# Editing a nanobody against a Salmonella derepression protein

The target is the derepression protein of Salmonella enterica.

Target sequence: MANRKPRHTHADAQRIHTHTEIDRRLFRAERLVRCMYFEAISDSSPVAELCMSSVLSYLADDLRDLRKLTEKSRQ

Starting nanobody: QVQLVESGGGMVQPGGSLRLSCAASGFTFSEYAMSWVRRAPGKGPEWVSTIFAFVDLKNYADSVKGRFTISRDNAKNTLYLQMNSLKPEDTALYYCAALDADRLKYHWGQGTQVTVSS

Predicted starting complex, target first:
Amino acid sequence: MANRKPRHTHADAQRIHTHTEIDRRLFRAERLVRCMYFEAISDSSPVAELCMSSVLSYLADDLRDLRKLTEKSRQ
Amino acid sequence: QVQLVESGGGMVQPGGSLRLSCAASGFTFSEYAMSWVRRAPGKGPEWVSTIFAFVDLKNYADSVKGRFTISRDNAKNTLYLQMNSLKPEDTALYYCAALDADRLKYHWGQGTQVTVSS
């Protein structure tokens, strides 16, 4: 019987799920910031002015959840 | 290659309604903010509405608030604009736009004509 690595233990599966969720939240937060930056430098649309508080609220919630997930991944 | 194809335009009387569609392909639609922009005869482009990706956030130009509704169906890669209580000043070529924040540009469709007249 050859040296065979387990694919996923219970702990490995939980760690992979947490890292996937961290990656997903980082991606969408980056996309939102990039969109707001583009709209803020654009003269053709008032979107940045109209949406700033709402986007910042979503980002704050995402960053708080990211912080909790990184604390969880260290355990 | 990004493709955006608008449809649903036409001629309608004042007070009428139309629903525009924009079929998207060549990119991950659910990750892009999307806009409607219109160009009336002899005028420059006028922003109409934007819907964000990831967040439930929609905004409208003052001239269309309460009459137009932007929506998206990510499963069908389709953007919509429901236009109610149409006025002659809504007559324009309506463009679908995808916001490419990495390249700092919009990708445009060819537009669909909306004509509001008696």
């Amino acid at each position: 019987m050859a040296n065979r690595k387990p694919r996923h233990t219970h702990a490995d599966a939980q760690r992979i799920h947490t890292h996937t969720e961290i990656d997903r939240r980082l991606f969408r937060a980056e996309r939102l910031v990039r969109c707001m930056y583009f709209e803020a430098i654009s003269d053709s649309s008032p979107v940045a002015e109209l949406c700033m508080s709402s986007v910042l609220s979503y980002l704050a919630d995402d960053l708080r959840d990211l912080r909790k997930l990184t604390e969880k991944s260290r355990q | 290659q990004v493709q955006l194809v608008e449809s649903g335009g036409g001629m309608v009387q004042p007070g009428g309604s139309l629903r525009l569609s924009c079929a998207a392909s060549g990119f991950t639609f659910s990750e892009y903010a999307m806009s409607w922009v219109r160009r009336a005869p002899g005028k420059g482009p006028e922003w109409v509405s934007t819907i964000f990706a990831f967040v439930d956030l929609k905004n409208y130009a003052d001239s269309v608030k309460g009459r137009f509704t932007i929506s998206r169906d990510n499963a069908k890669n389709t953007l919509y604009l429901q236009m109610n209580s149409l006025k002659p000043e809504d007559t324009a070529l309506y463009y679908c736009a995808a916001l490419d924040a990495d390249r700092l540009k919009y990708h445009w469709g060819q537009g669909t004509q909306v004509t509001v007249s008696s």

The site is mostly helical. It combines nonpolar target residues such as L32, M36, F38, V47 and V55 with the charged R28, R31, R34 and E39.

All structures and binding changes here are computed predictions, not measurements. Numbering is sequential along each chain and follows no antibody scheme. Each design is made from the running best, initially the starting nanobody.

## L99→P

L99 in the binder's CDR3 loop rests against target C35, F38 and E39. What does L99→P do?

Predicted affinity is about the same, and the edit is not kept. Proline touches only target F38, which suggests that leucine's other contacts add little.

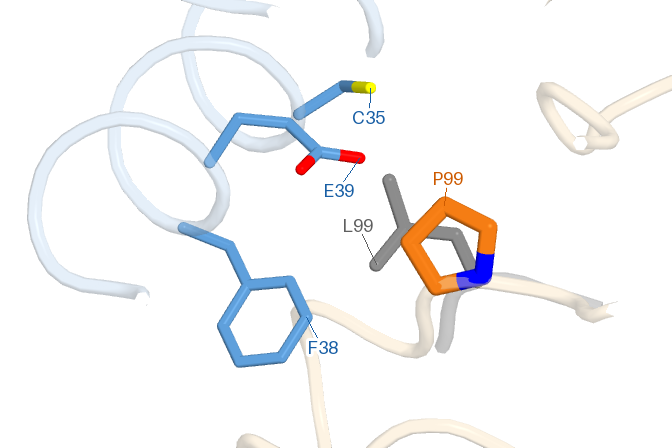
L99→P, with the old side chain in gray, the new one in orange and target C35, F38 and E39 in blue. Only one of the repeated predictions is pictured each time, with dashes for its possible hydrogen bonds; a bond that most other predictions lack is treated as absent in the text.

## V55→M and L104→V

Binder V55 in CDR2 touches target L32 and Y58, while L104 in CDR3 meets target Y37 and F38. How do V55→M and L104→V fare together?

They are predicted to destabilize the complex greatly and are dropped. The pose is too uncertain to assign new contacts, and either edit could be responsible.

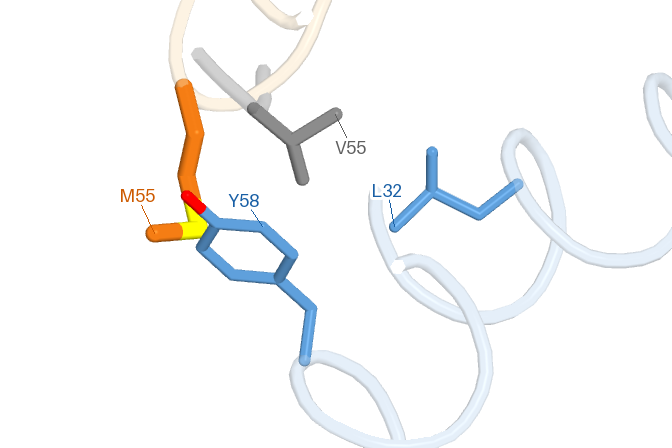
V55→M laid onto the earlier design's pose, beside target L32 and Y58.

## V55→G

What if V55→G removes the binder side chain that meets target L32 and Y58?

Predicted binding hardly changes, so valine stays. Glycine makes no steady contact, and binder T50 and F54 lose target V47 and R31, respectively. Binder D56 may compensate: it gains a salt bridge to target R28 and both hydrogen-bonds to and leans on target Y58.

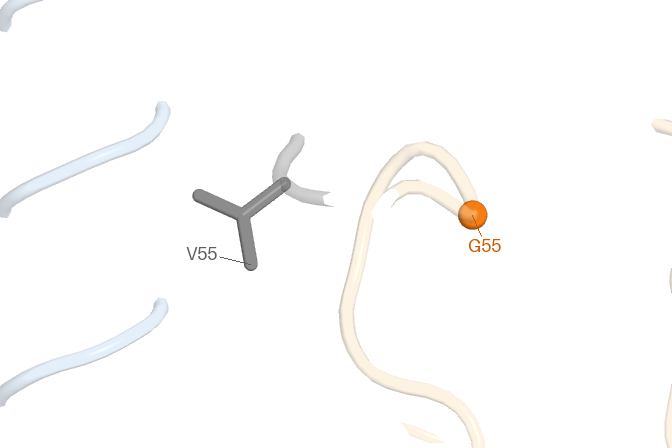
V55→G, with the old binder laid onto the new pose and no target residue near enough to draw.

## E31→D and L104→G

Binder E31 in CDR1 lies against target F27, and binder L104 against target Y37 and F38. What follows from E31→D with L104→G?

Predicted affinity is lower, and neither edit is kept. No reliable pose emerges. Stripping leucine from an aromatic patch is a plausible cost, though the shorter acid may also matter.

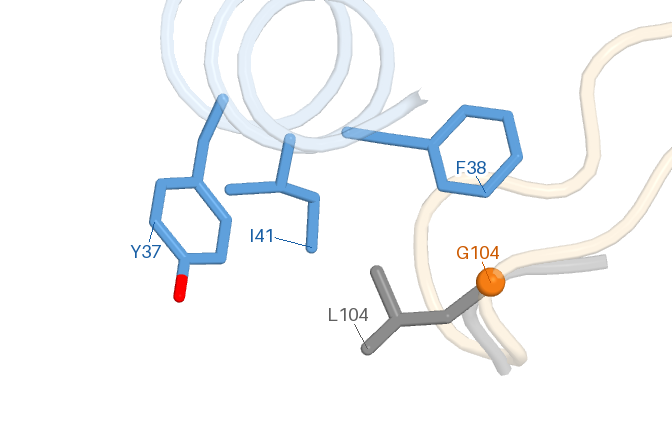
L104→G beside target Y37, F38 and I41.

## L57→I

Binder L57 in CDR2 contacts target C51 and S54. Does moving its branch point with L57→I matter?

The edit is predicted to strengthen binding, and this design becomes the running best. Isoleucine keeps those contacts and adds target V55. Branching nearer the backbone probably fits this helix surface more closely.

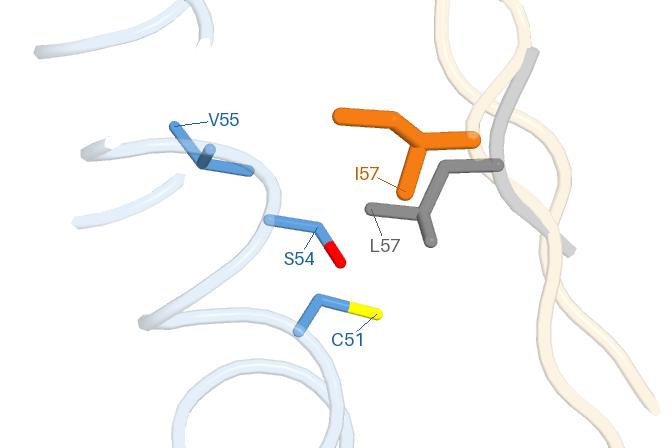
L57→I with target C51, S54 and V55.

## Y106→R

Binder Y106 in CDR3 sits against target F38 and hydrogen-bonds to target E39. What comes of Y106→R?

Predicted affinity is higher, so R106 joins I57 in the running best. Arginine still touches target F38 and forms a salt bridge with E39. Its long stem and positive tip seem well matched to a ring beside an acid.

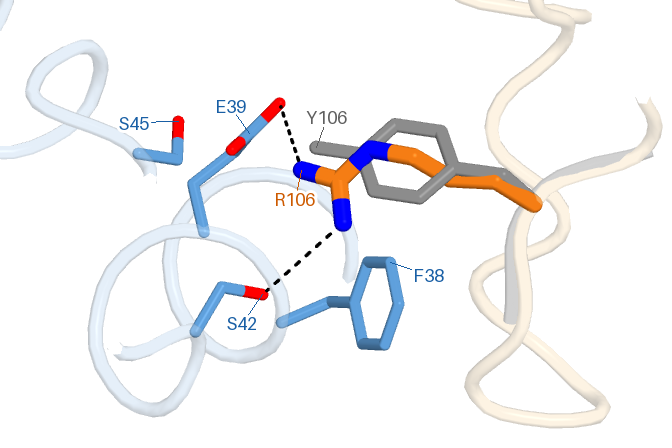
Y106→R with target F38, E39, S42 and S45.

## R106→D

With binder R106 touching target F38 and paired with E39, what is the effect of R106→D?

It is predicted to weaken binding sharply, and arginine stays. Aspartate retains contact with target F38 but puts a negative charge near E39. Exchanging attraction for repulsion is the likely cause.

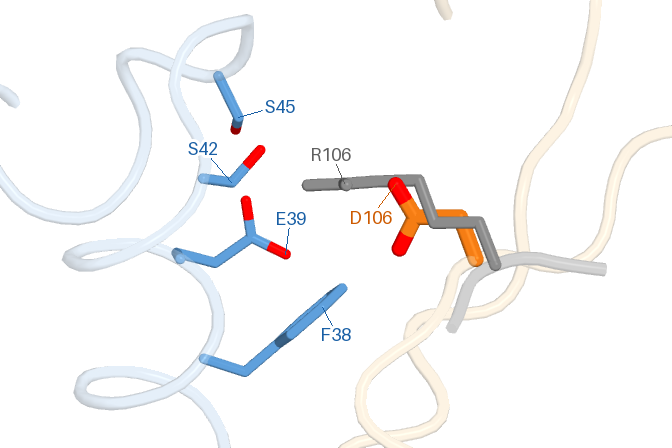
R106→D with target F38, E39, S42 and S45.

## I57→Q

Binder I57 covers target C51, S54 and V55. How does the complex respond to I57→Q?

Predicted affinity is far lower, and the edit is discarded. Glutamine touches only target C51. A flexible, polar side chain probably cannot reproduce isoleucine's compact hydrophobic fit.

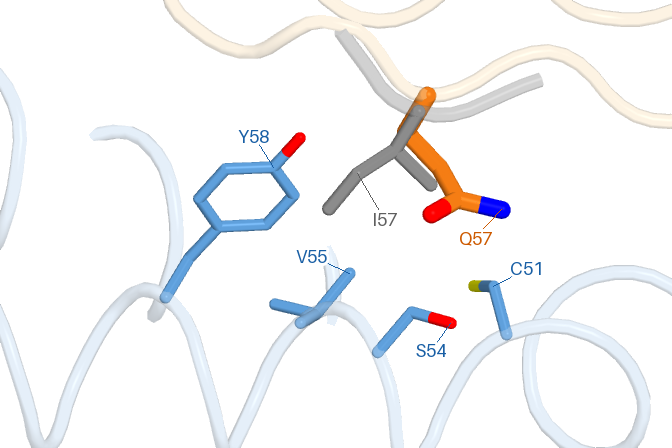
I57→Q near target C51, S54, V55 and Y58.

## F52→W and V55→L

In CDR2, binder F52 nestles among target M36, V47, C51 and V55, while the binder's own V55 meets target L32 and Y58. What happens with F52→W and V55→L?

The pair is predicted to destabilize the complex severely and is not kept. Tryptophan adds target C35, but leucine loses target L32. Binder I57 also loses target C51, and binder N59 loses target L50. The extra bulk may displace CDR2, though this design cannot separate the edits.

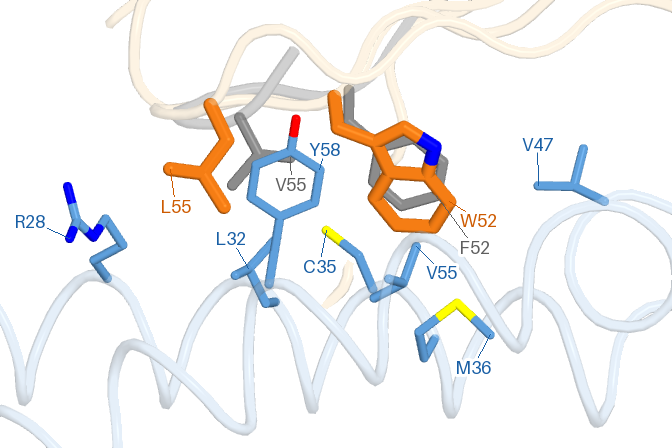
F52→W and V55→L among target R28, L32, C35, M36, V47, V55 and Y58.

## K105→E

Binder K105 in CDR3 only grazes target F38. What does reversing its charge with K105→E do?

Predicted affinity is essentially unchanged, and lysine remains. Glutamate likewise just brushes target F38, so charge seems to matter little at this peripheral position.

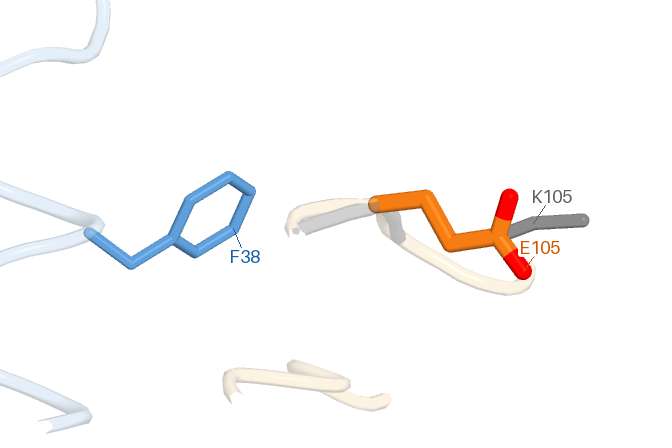
K105→E beside target F38.

## V55→L

Binder V55 contacts target L32 and Y58. How does V55→L fare alone?

It is predicted to weaken binding greatly, so valine stays. Leucine keeps those contacts, but binder N59 loses target L50, hinting that the longer side chain shifts the loop. This edit could account for the earlier loss with F52→W, leaving tryptophan's own effect unknown.

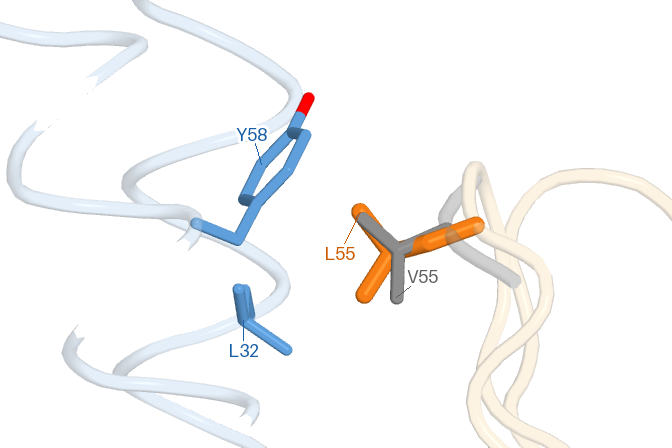
V55→L with target L32 and Y58.

## F54→W and I57→L

Binder F54 in CDR2 lies against target F27, R28 and R31, and binder I57 against target C51, S54 and V55. What results from F54→W with I57→L?

Predicted affinity is much lower, and both are dropped. Tryptophan loses target R28, and leucine holds only target V55. Binder R106 gains a hydrogen bond to target S45, but binder E31, T50 and N59 lose target F27, V47 and L50, respectively. Giving up isoleucine probably explains part of the decline, and the larger ring may add to it.

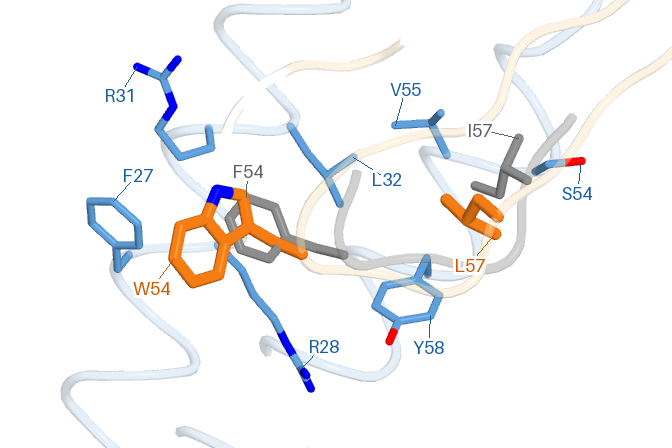
F54→W and I57→L among target F27, R28, R31, L32, S54, V55 and Y58.

## L104→V

In the running best, binder L104 leans on target F38. What does L104→V do by itself?

The edit is predicted to destabilize the complex and is set aside. Valine still touches target F38, so the contacts do not explain the loss. The shorter side chain may cover the ring less well.

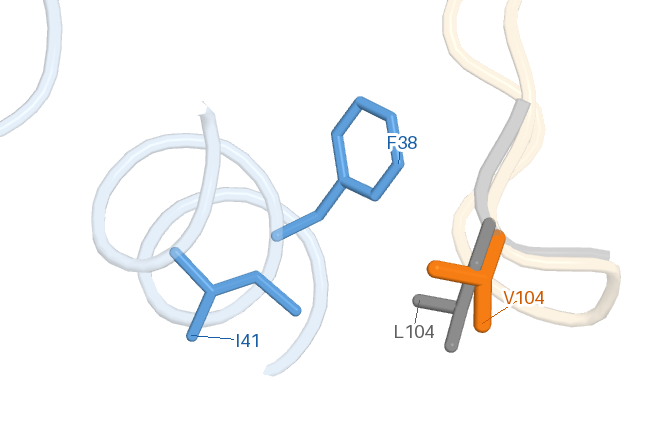
L104→V beside target F38 and I41.

## I57→V and L99→Y

Binder I57 meets target C51, S54 and V55, and binder L99 meets target C35, F38 and E39. Where do I57→V and L99→Y lead?

Predicted affinity is far lower, leaving the running best unchanged. Valine adds target Y58. Tyrosine touches target R34, C35 and F38 and hydrogen-bonds to the R34 backbone, while binder E31 gains a backbone hydrogen bond with target R31. These gains do not explain the result, although tyrosine's bulk could strain the fit.

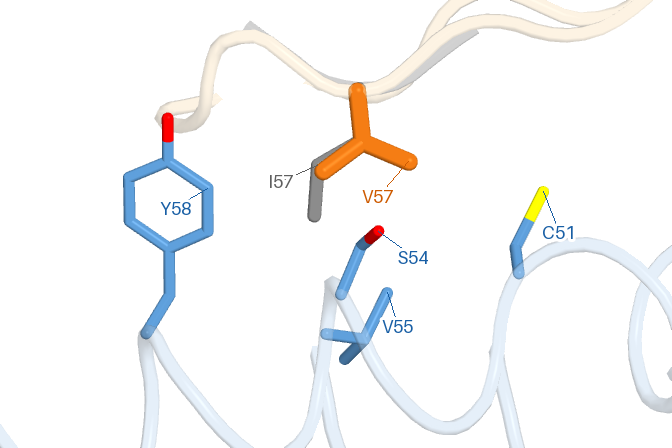
I57→V with target C51, S54, V55 and Y58.

## F54→L and L99→A

Binder F54 contacts target F27, R28 and R31, while binder L99 contacts target C35, F38 and E39. What happens with F54→L and L99→A?

Together they are predicted to stabilize the complex, and both enter the running best. Leucine preserves the ring's contacts, and alanine touches only target F38. Binder V55 now reaches target R28, and binder D56 gains a backbone hydrogen bond with target Y58. Smaller side chains may let CDR2 settle closer, but neither edit can be credited alone.

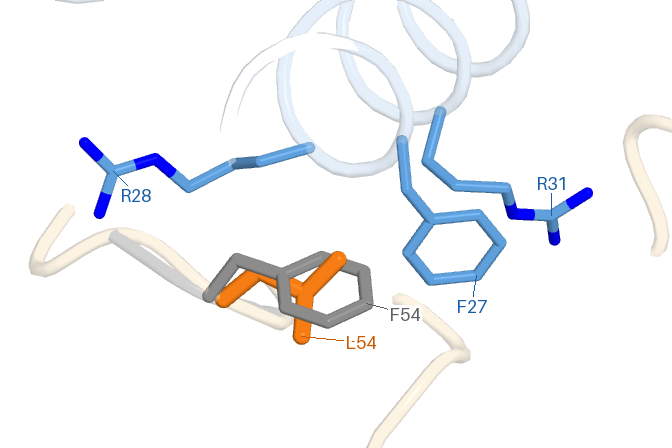
F54→L with target F27, R28 and R31.

## V55→N

Binder V55 now sits among target R28, L32 and Y58. What does V55→N change?

Predicted affinity is lower, so valine is retained. Asparagine touches only target Y58, binder D56 loses its backbone hydrogen bond, and binder I57 loses target C51. A polar amide probably suits this partly nonpolar spot poorly, without allowing the rearrangement seen with glycine.

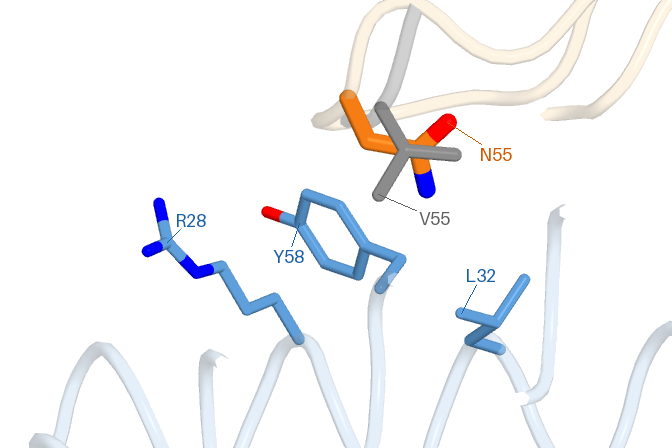
V55→N with target R28, L32 and Y58.

## F52→L

Binder F52 now touches target L32, C35, M36, V47, C51 and V55. How does F52→L compare?

Predicted binding stays about level, and phenylalanine is kept. Leucine contacts only target M36 and C51. The reduced contact does not explain the even result, but it suggests that a smaller hydrophobic residue suffices.

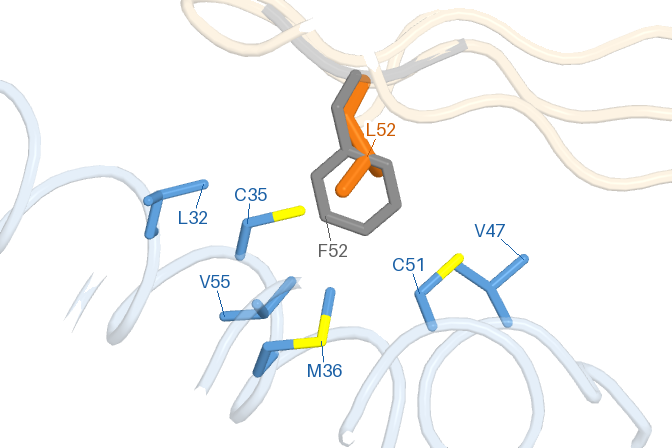
F52→L among target L32, C35, M36, V47, C51 and V55.

## N59→Y and L104→M

Binder N59 in CDR2 touches target L50 and C51 and hydrogen-bonds to the L50 backbone, while binder L104 meets target Y37, F38 and I41. What do N59→Y and L104→M bring?

They are predicted to weaken binding and are not kept. Both new side chains retain their neighbors, and binder E31 gains a backbone hydrogen bond with target R31. However, the bond to target L50 disappears, and binder I57 loses target C51. Those losses may be the cause, though either edit could contribute.

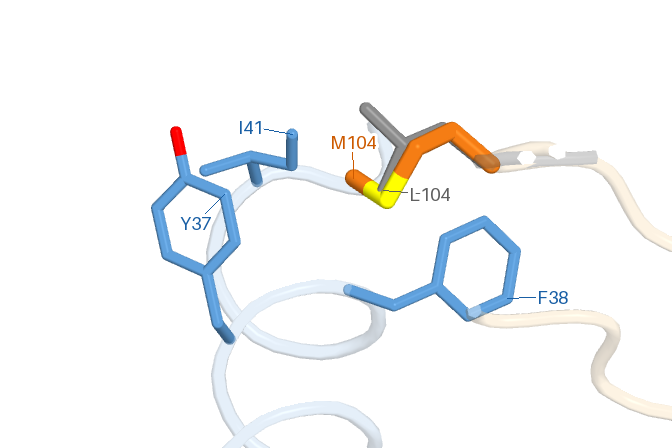
L104→M with target Y37, F38 and I41.

## The design with F54→L, L57→I, L99→A and Y106→R

The overall best design carries these four edits. Its predicted affinity is far higher than the starting nanobody's, and its interface is modelled with confidence.

Final sequence: QVQLVESGGGMVQPGGSLRLSCAASGFTFSEYAMSWVRRAPGKGPEWVSTIFALVDIKNYADSVKGRFTISRDNAKNTLYLQMNSLKPEDTALYYCAAADADRLKRHWGQGTQVTVSS

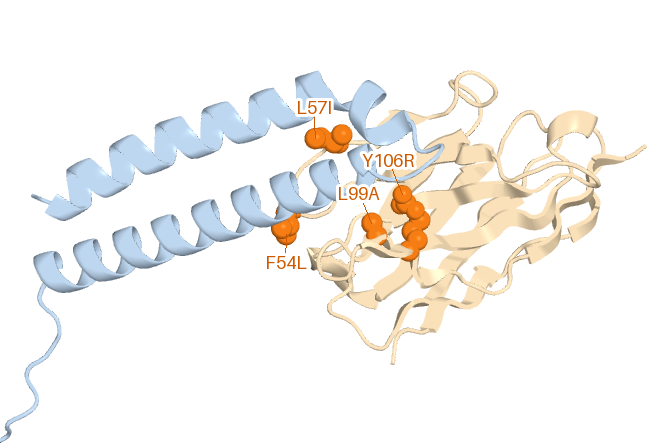
The whole final complex, with the target in pale blue, the binder in pale orange and the changed side chains as orange spheres.

## What this target wants from a binder

The predictions favor a compact, hydrophobic CDR2. Binder position 57 prefers isoleucine to leucine or glutamine against target C51, S54 and V55. Binder position 55 suits valine and tolerates glycine, while 52 accepts phenylalanine or leucine. Leucine at binder 54 and alanine at 99 are favored as a pair.

In CDR3, the predictions favor leucine at 104 against target Y37, F38 and I41, and arginine at 106 opposite target E39. Binder W47 on target P46, V47 and L50, binder N59 bonded to the target L50 backbone, and binder D102 paired with target R31 also support the modelled interface, though none is tested alone.

The clearest things to avoid in the binder are an acid at 106, a polar amide at 55 or 57, leucine at 55 and valine at 104. Larger aromatic residues at 52, 54, 59 and 99 appear only in paired edits with lower predicted affinity, so the case against them is less certain.